Student: What chemical problem does this site on the single-stranded DNA-binding protein from Flavobacterium pose?

Tutor: A binder must cover exposed aromatic and aliphatic side chains while accommodating nearby charges and the hydrogen-bonding edges of strands. Every structure and every gain, loss or tie discussed here is computed, not measured.

Student: The target sequence is: MEIIGRLTADSTVKTIGENRQVLNFSIAMNDSYKPKDGEKKEVTTYVDCSFWRDAKRAQWLKKGAMVQLTGRIGLNAYIDREGNAVARLTFHVNEINILVFAKKEGQPIAVREGMNFVPDVSELPTEDLPF

The starting nanobody is: DVQLQESGGGSVQAGGSLTLSCTASGLVYYDAVMGWYRQAPGKERELIATILPGGDTDYKDSVQGRFIITRDNTGDNTKSTVTLQMNRLKPEDTAVYYCNTESVFTDHQTWGQGTRVTVSS

Predicted complex (target, then binder):
Amino acid sequence: MEIIGRLTADSTVKTIGENRQVLNFSIAMNDSYKPKDGEKKEVTTYVDCSFWRDAKRAQWLKKGAMVQLTGRIGLNAYIDREGNAVARLTFHVNEINILVFAKKEGQPIAVREGMNFVPDVSELPTEDLPF
Amino acid sequence: DVQLQESGGGSVQAGGSLTLSCTASGLVYYDAVMGWYRQAPGKERELIATILPGGDTDYKDSVQGRFIITRDNTGDNTKSTVTLQMNRLKPEDTAVYYCNTESVFTDHQTWGQGTRVTVSS
């Protein structure tokens, strides 16, 4: 099974047991449709992904990256501390193909047009495409 | 929450076999890591076997080749069973054995109450 989506945050690495590592990330899969007499509606499906083969891939799996994933879909369902039923879609990833890289942390901002060469810590570009 | 109940402990002579079972209930947990820990008298609890969501297994060197962890999710999703087949038991395997589940995506863990295994010479 293959799915495509964008990372909602930077991936993380978790240690399981003594020395096994898993790379965790979530993707958003956006869809849209327009009802006959209504405004365009957007539906976003979130999937929690695990990748066991190589945690070093975390360095390229950053917020906003677009990925194609091959693997198996699943479901985690549980009762939380307050007694609420919670369910989350999961994906056990076999292969990762990065279709669009997240925007790289820029080199020091030599101000392109204005003389601040430090990446502006208060403002990151919000573009969807890696540059 | 997942609730874990171990069973199958007891006494056996060296060279014998035991099967431990752990039943998980109260939710569906396709992506949980499940495992067995043991604690011998006067020692730290140690991880001895793990089964990953994909079915891959890991064993501590001291039990590799003798112990087999399996997971069975057959039937409905209200129960899951993890089994530890223990073969060619040695007196050094004497311990309390604990079933554990750990979420892949969070820091949540659940422990069973433990089942005692005694291996006599």

Numbering runs sequentially along each chain, and all edits are in the binder. Would alanine in place of Ser103 loosen its grip?

Tutor: No, its predicted grip tightens, and this becomes the reference, our best design so far. This CDR3 position keeps its backbone hydrogen bond to target Lys14, so the hydroxyl seems dispensable. Binder Glu102 also gains a hydrogen bond to target Gly17's backbone.

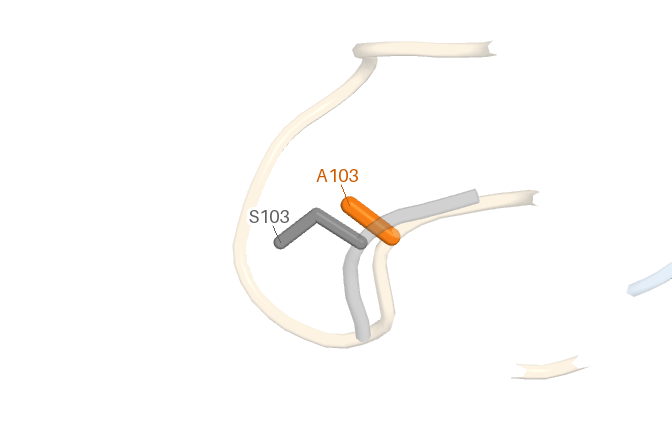
Alanine in place of Ser103, with old side chains gray, new ones orange and target residues blue, though none is close enough to appear here. Throughout, dashed lines are the polar contacts of just the one model drawn; the description keeps to bonds found in a majority of the models.

Student: What is the verdict on alanine in place of Leu27 and isoleucine in place of Leu52?

Tutor: Favourable; predicted binding rises, and both edits carry forward. Ala27 in CDR1 keeps target Tyr78 but loses Ala77. Ile52 in CDR2 lies against target Arg20 and Trp52, as leucine did. These contacts leave the gain unexplained.

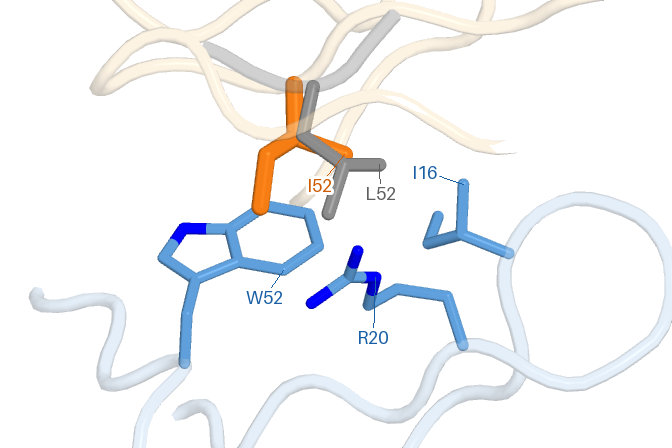
Isoleucine in place of Leu52, with target Ile16, Arg20 and Trp52.

Student: What do leucine in place of Ala27 and proline in place of Ala32 do to affinity?

Tutor: They raise it in the prediction, giving a new reference. Position 27 loses target Tyr78, and neither new residue holds a steady contact. Proline may stiffen CDR1, but this step cannot separate the edits.

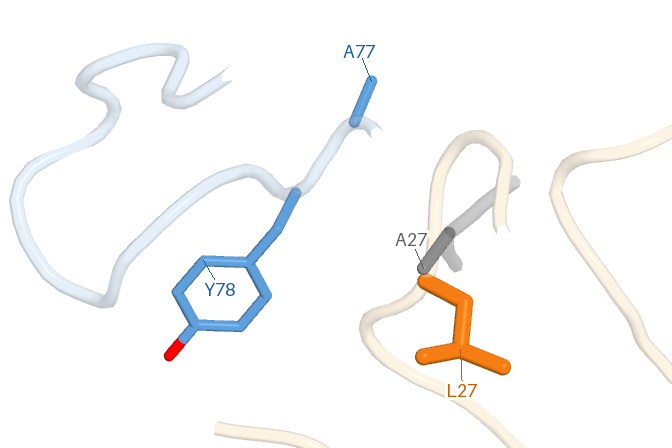
Leucine in place of Ala27, with target Ala77 and Tyr78.

Student: With phenylalanine in place of Val28 and lysine in place of Ile52, is binding tighter or looser?

Tutor: Far looser, as modelled. Phe28 stays against target Ala77 and adds a backbone hydrogen bond. Lys52, however, brings positive charge beside target Arg20, where isoleucine packed, so repulsion is a plausible cause. Binder Glu102 also loses its salt bridge to target Lys14.

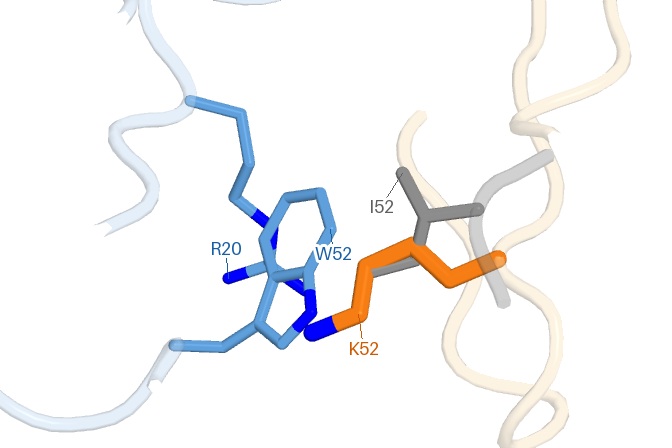
Lysine in place of Ile52, with target Arg20 and Trp52.

Student: Would aspartate in place of Gly26, isoleucine in place of both Ala103 and Phe105, and leucine in place of Val104 cost grip?

Tutor: Yes, predicted grip loosens greatly, and the pose shifts. Asp26 finds no steady partner. Positions 103 and 104 lose their backbone hydrogen bonds to target Lys14 and Asn24. Ile105 gives up the ring's contacts with target Cys49, Ser50 and Phe131. CDR3 seems to need shape as well as hydrophobicity.

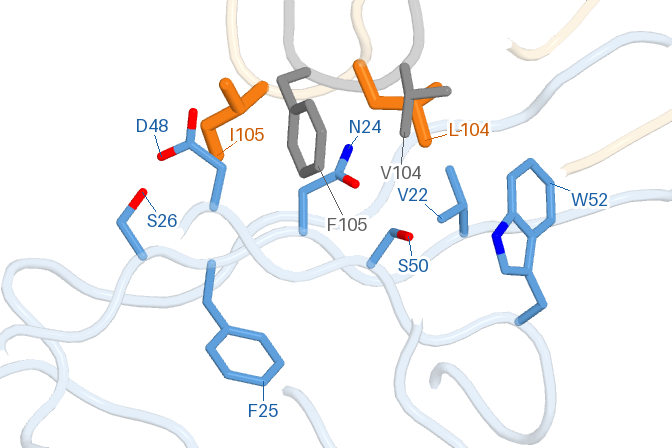
Isoleucine in place of Phe105 and leucine in place of Val104, with target Val22, Asn24, Asp48 and Trp52 among their surroundings.

Student: How do you judge serine in place of Tyr29 and arginine in place of Tyr30?

Tutor: Neutral; predicted binding is about flat, so the reference stays. Position 29 loses its backbone bond to target Ala77, and position 30 leaves target Asn76 and Phe131. New packing elsewhere, including binder Val33 on target Trp52, may compensate.

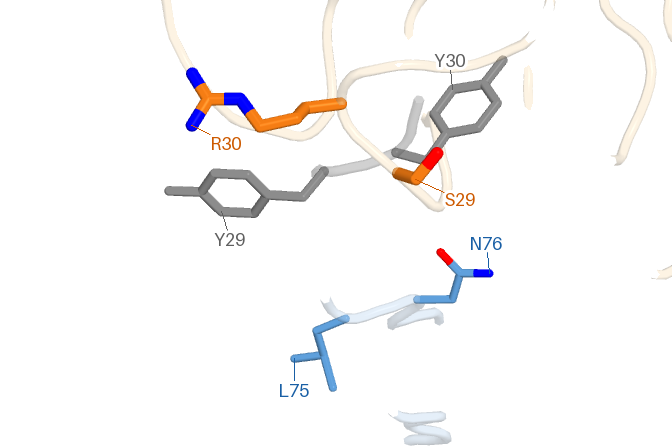
Serine in place of Tyr29 and arginine in place of Tyr30, with target Leu75 and Asn76 and the old binder laid onto the new pose.

Student: How does affinity respond to tyrosine in place of Val28, serine in place of Tyr29, leucine in place of Gly54 and aspartate in place of Gly55?

Tutor: It rises in the model, and all four edits join the reference. Tyr28 takes over the backbone bond to target Ala77, while Ser29 hydrogen-bonds to target Asn76. Leu54 reaches target Arg72 and His92, covering surface that glycine could not. Asp55 has no steady partner. No single edit can claim the gain.

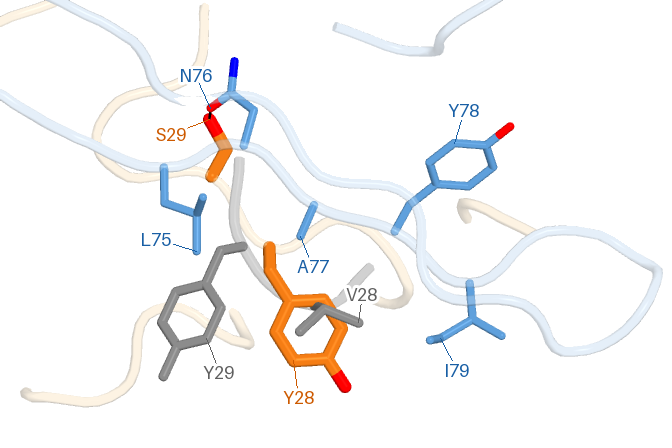
Tyrosine in place of Val28 and serine in place of Tyr29, along target Leu75 to Ile79.

Student: Is binding tighter or looser with glutamate in place of Leu27, serine in place of Asp58, threonine in place of Val104 and glycine in place of Asp107?

Tutor: Much looser, by prediction. Position 27 trades target Phe131 for Tyr78. Ser58 reduces a salt bridge with target Arg20 to a hydrogen bond. Thr104 loses target Val22 and brings a hydroxyl to a hydrophobic spot, probably a poor match. Position 107 only grazes target Lys14 either way.

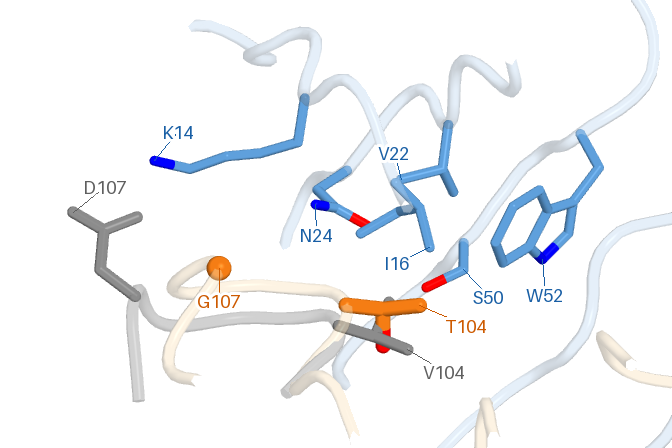
Threonine in place of Val104 and glycine in place of Asp107, with target residues including Lys14, Val22 and Trp52.

Student: Would grip suffer with phenylalanine in place of Leu54, asparagine in place of Asp58, alanine in place of Val104 and tryptophan in place of Phe105?

Tutor: Yes, computed grip falls sharply, although Phe54 touches more of the target. Neutral Asn58 cannot form the salt bridge with target Arg20. Ala104 no longer reaches target Trp52, and the bulkier Trp105 loses target Ser50 and Phe131.

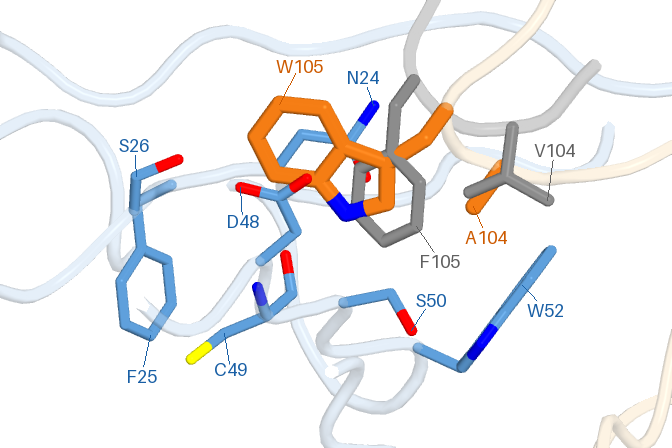
Tryptophan in place of Phe105 and alanine in place of Val104, with target residues including Asn24, Cys49, Ser50 and Trp52.

Student: Your verdict on tryptophan in place of Tyr28 and glycine in place of Ser29?

Tutor: Unfavourable; predicted binding drops. Trp28 keeps target Ala77 and adds Tyr78, but Gly29 forfeits the hydrogen bond to target Asn76. Binder contacts with target Pro130 and Phe131 also slip, perhaps outweighing the extra packing.

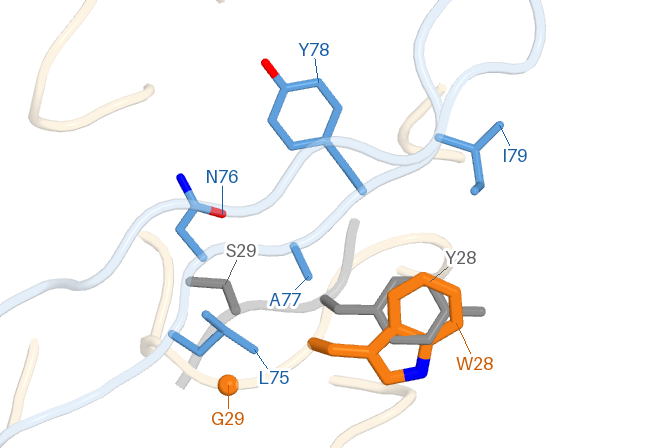
Tryptophan in place of Tyr28 and glycine in place of Ser29, along target Leu75 to Ile79.

Student: What happens to affinity with glutamate in place of Tyr28 and tryptophan in place of Val104?

Tutor: Predicted affinity falls steeply. No reliable pose emerges, so the new contacts are unknown. Tryptophan may be too large where valine nestled against target Val22 and Trp52, and glutamate may suit target Ala77 poorly.

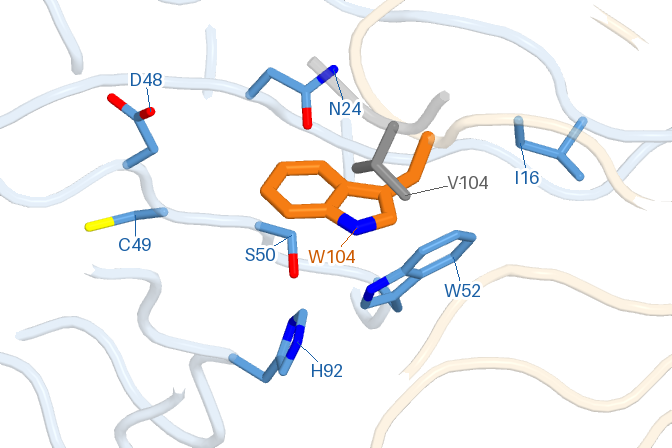
Tryptophan in place of Val104, with target residues including Ile16, Asn24 and Trp52.

Student: Tighter or looser with isoleucine in place of Val104 and glycine in place of Thr106?

Tutor: Looser, as computed. Ile104 preserves valine's contacts. Gly106 keeps the backbone bond to target Lys14 but loses threonine's packing and hydrogen bond with target Leu129. Binder Phe105 also releases target Phe131, suggesting that threonine helps secure the target's tail.

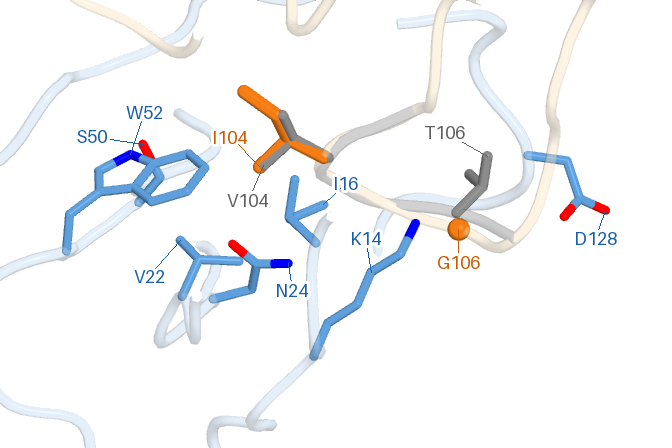
Isoleucine in place of Val104 and glycine in place of Thr106, with target residues including Lys14, Val22 and Trp52.

Student: Would glycine in place of Leu54 and aspartate in place of His108 weaken the grip?

Tutor: Yes, the modelled grip loosens. Gly54 loses target Arg72 and scarcely reaches His92. Asp108 in CDR3 abandons histidine's packing on target Leu129 and Pro130. Either loss could matter.

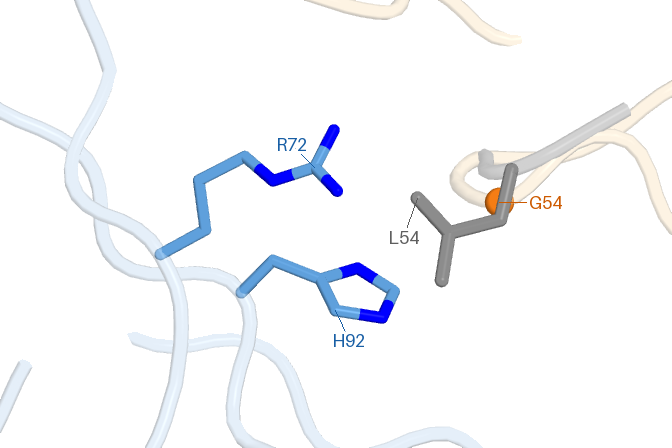
Glycine in place of Leu54, with target Arg72 and His92.

Student: How do you rate valine in place of Gly26 and isoleucine in place of Leu27?

Tutor: Unfavourable; expected binding goes down. Val26 loses glycine's faint touch on target Tyr78 and Ile79, and Ile27 loses target Phe131. Branching so near the backbone may reshape CDR1.

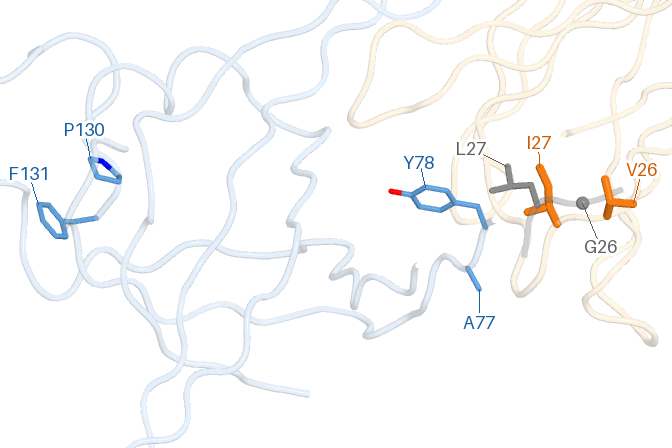
Isoleucine in place of Leu27 and valine in place of Gly26, with target Ala77, Tyr78, Pro130 and Phe131.

Student: What do serine in place of Asp58 and glutamate in place of His108 do to affinity?

Tutor: They reduce it in the prediction. Ser58 again offers target Arg20 a hydrogen bond without the charge pairing. Glu108, like aspartate, loses target Leu129 and Pro130. The target's nearby Glu127 and Asp128 may disfavour another acid.

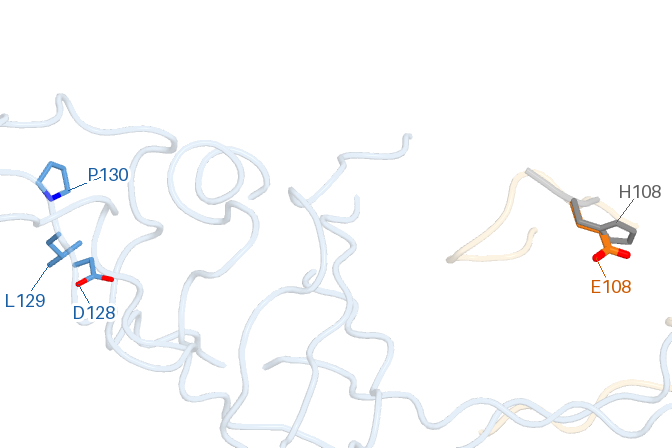
Glutamate in place of His108, with target Asp128, Leu129 and Pro130.

Student: With glutamine in place of Tyr28 and threonine in place of Phe105, is the binder tighter or looser?

Tutor: Far looser, as predicted. Gln28 touches target Tyr78 but loses the pairing with Ala77. Of phenylalanine's broad footprint, little Thr105 retains only target Asn24.

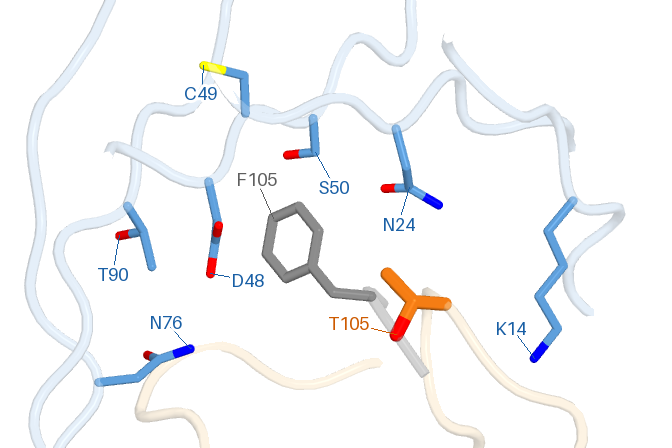
Threonine in place of Phe105, with target residues including Asn24, Asp48, Cys49 and Ser50.

Student: Which design is best overall?

Tutor: The one from the step that introduced Tyr28, Ser29, Leu54 and Asp55, which also carries Pro32, Ile52 and Ala103. It is predicted to bind far better than the start, with a confidently modelled interface.

Its sequence is: DVQLQESGGGSVQAGGSLTLSCTASGLYSYDPVMGWYRQAPGKERELIATIIPLDDTDYKDSVQGRFIITRDNTGDNTKSTVTLQMNRLKPEDTAVYYCNTEAVFTDHQTWGQGTRVTVSS

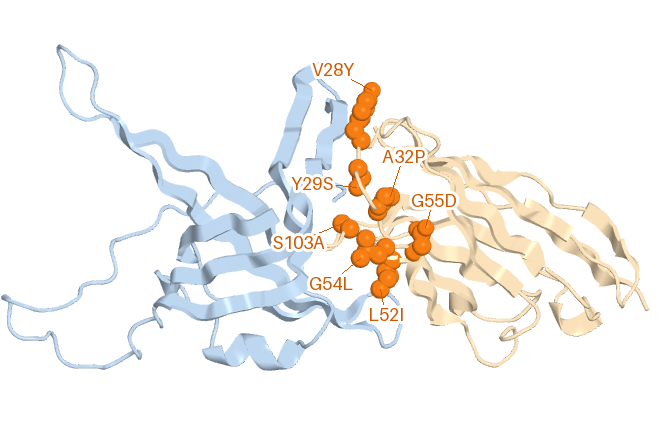
The final complex, with the target pale blue, the binder pale orange and side chains that differ from the start as orange spheres.

Student: So what does this target want from a binder?

Tutor: The predictions favour a closely fitted CDR3: small Ala103, compact hydrophobic Val104 against target Val22 and Trp52, and Phe105 spanning target Asn24, Asp48 to Ser50 and Phe131. Binder Thr106 and His108, with Leu27, hold the target's tail.

In CDR1, they favour Tyr28 pairing with target Ala77 and a small polar Ser29 meeting target Asn76. In CDR2, they favour aliphatic side chains at 52 and 54, and acids at 56 and 58 for target Arg20.

Most edits came in groups, so individual blame is uncertain. Still, the predictions argue against positive charge at binder position 52, acids at 108, losing the charge at 58, and resizing 104 or 105.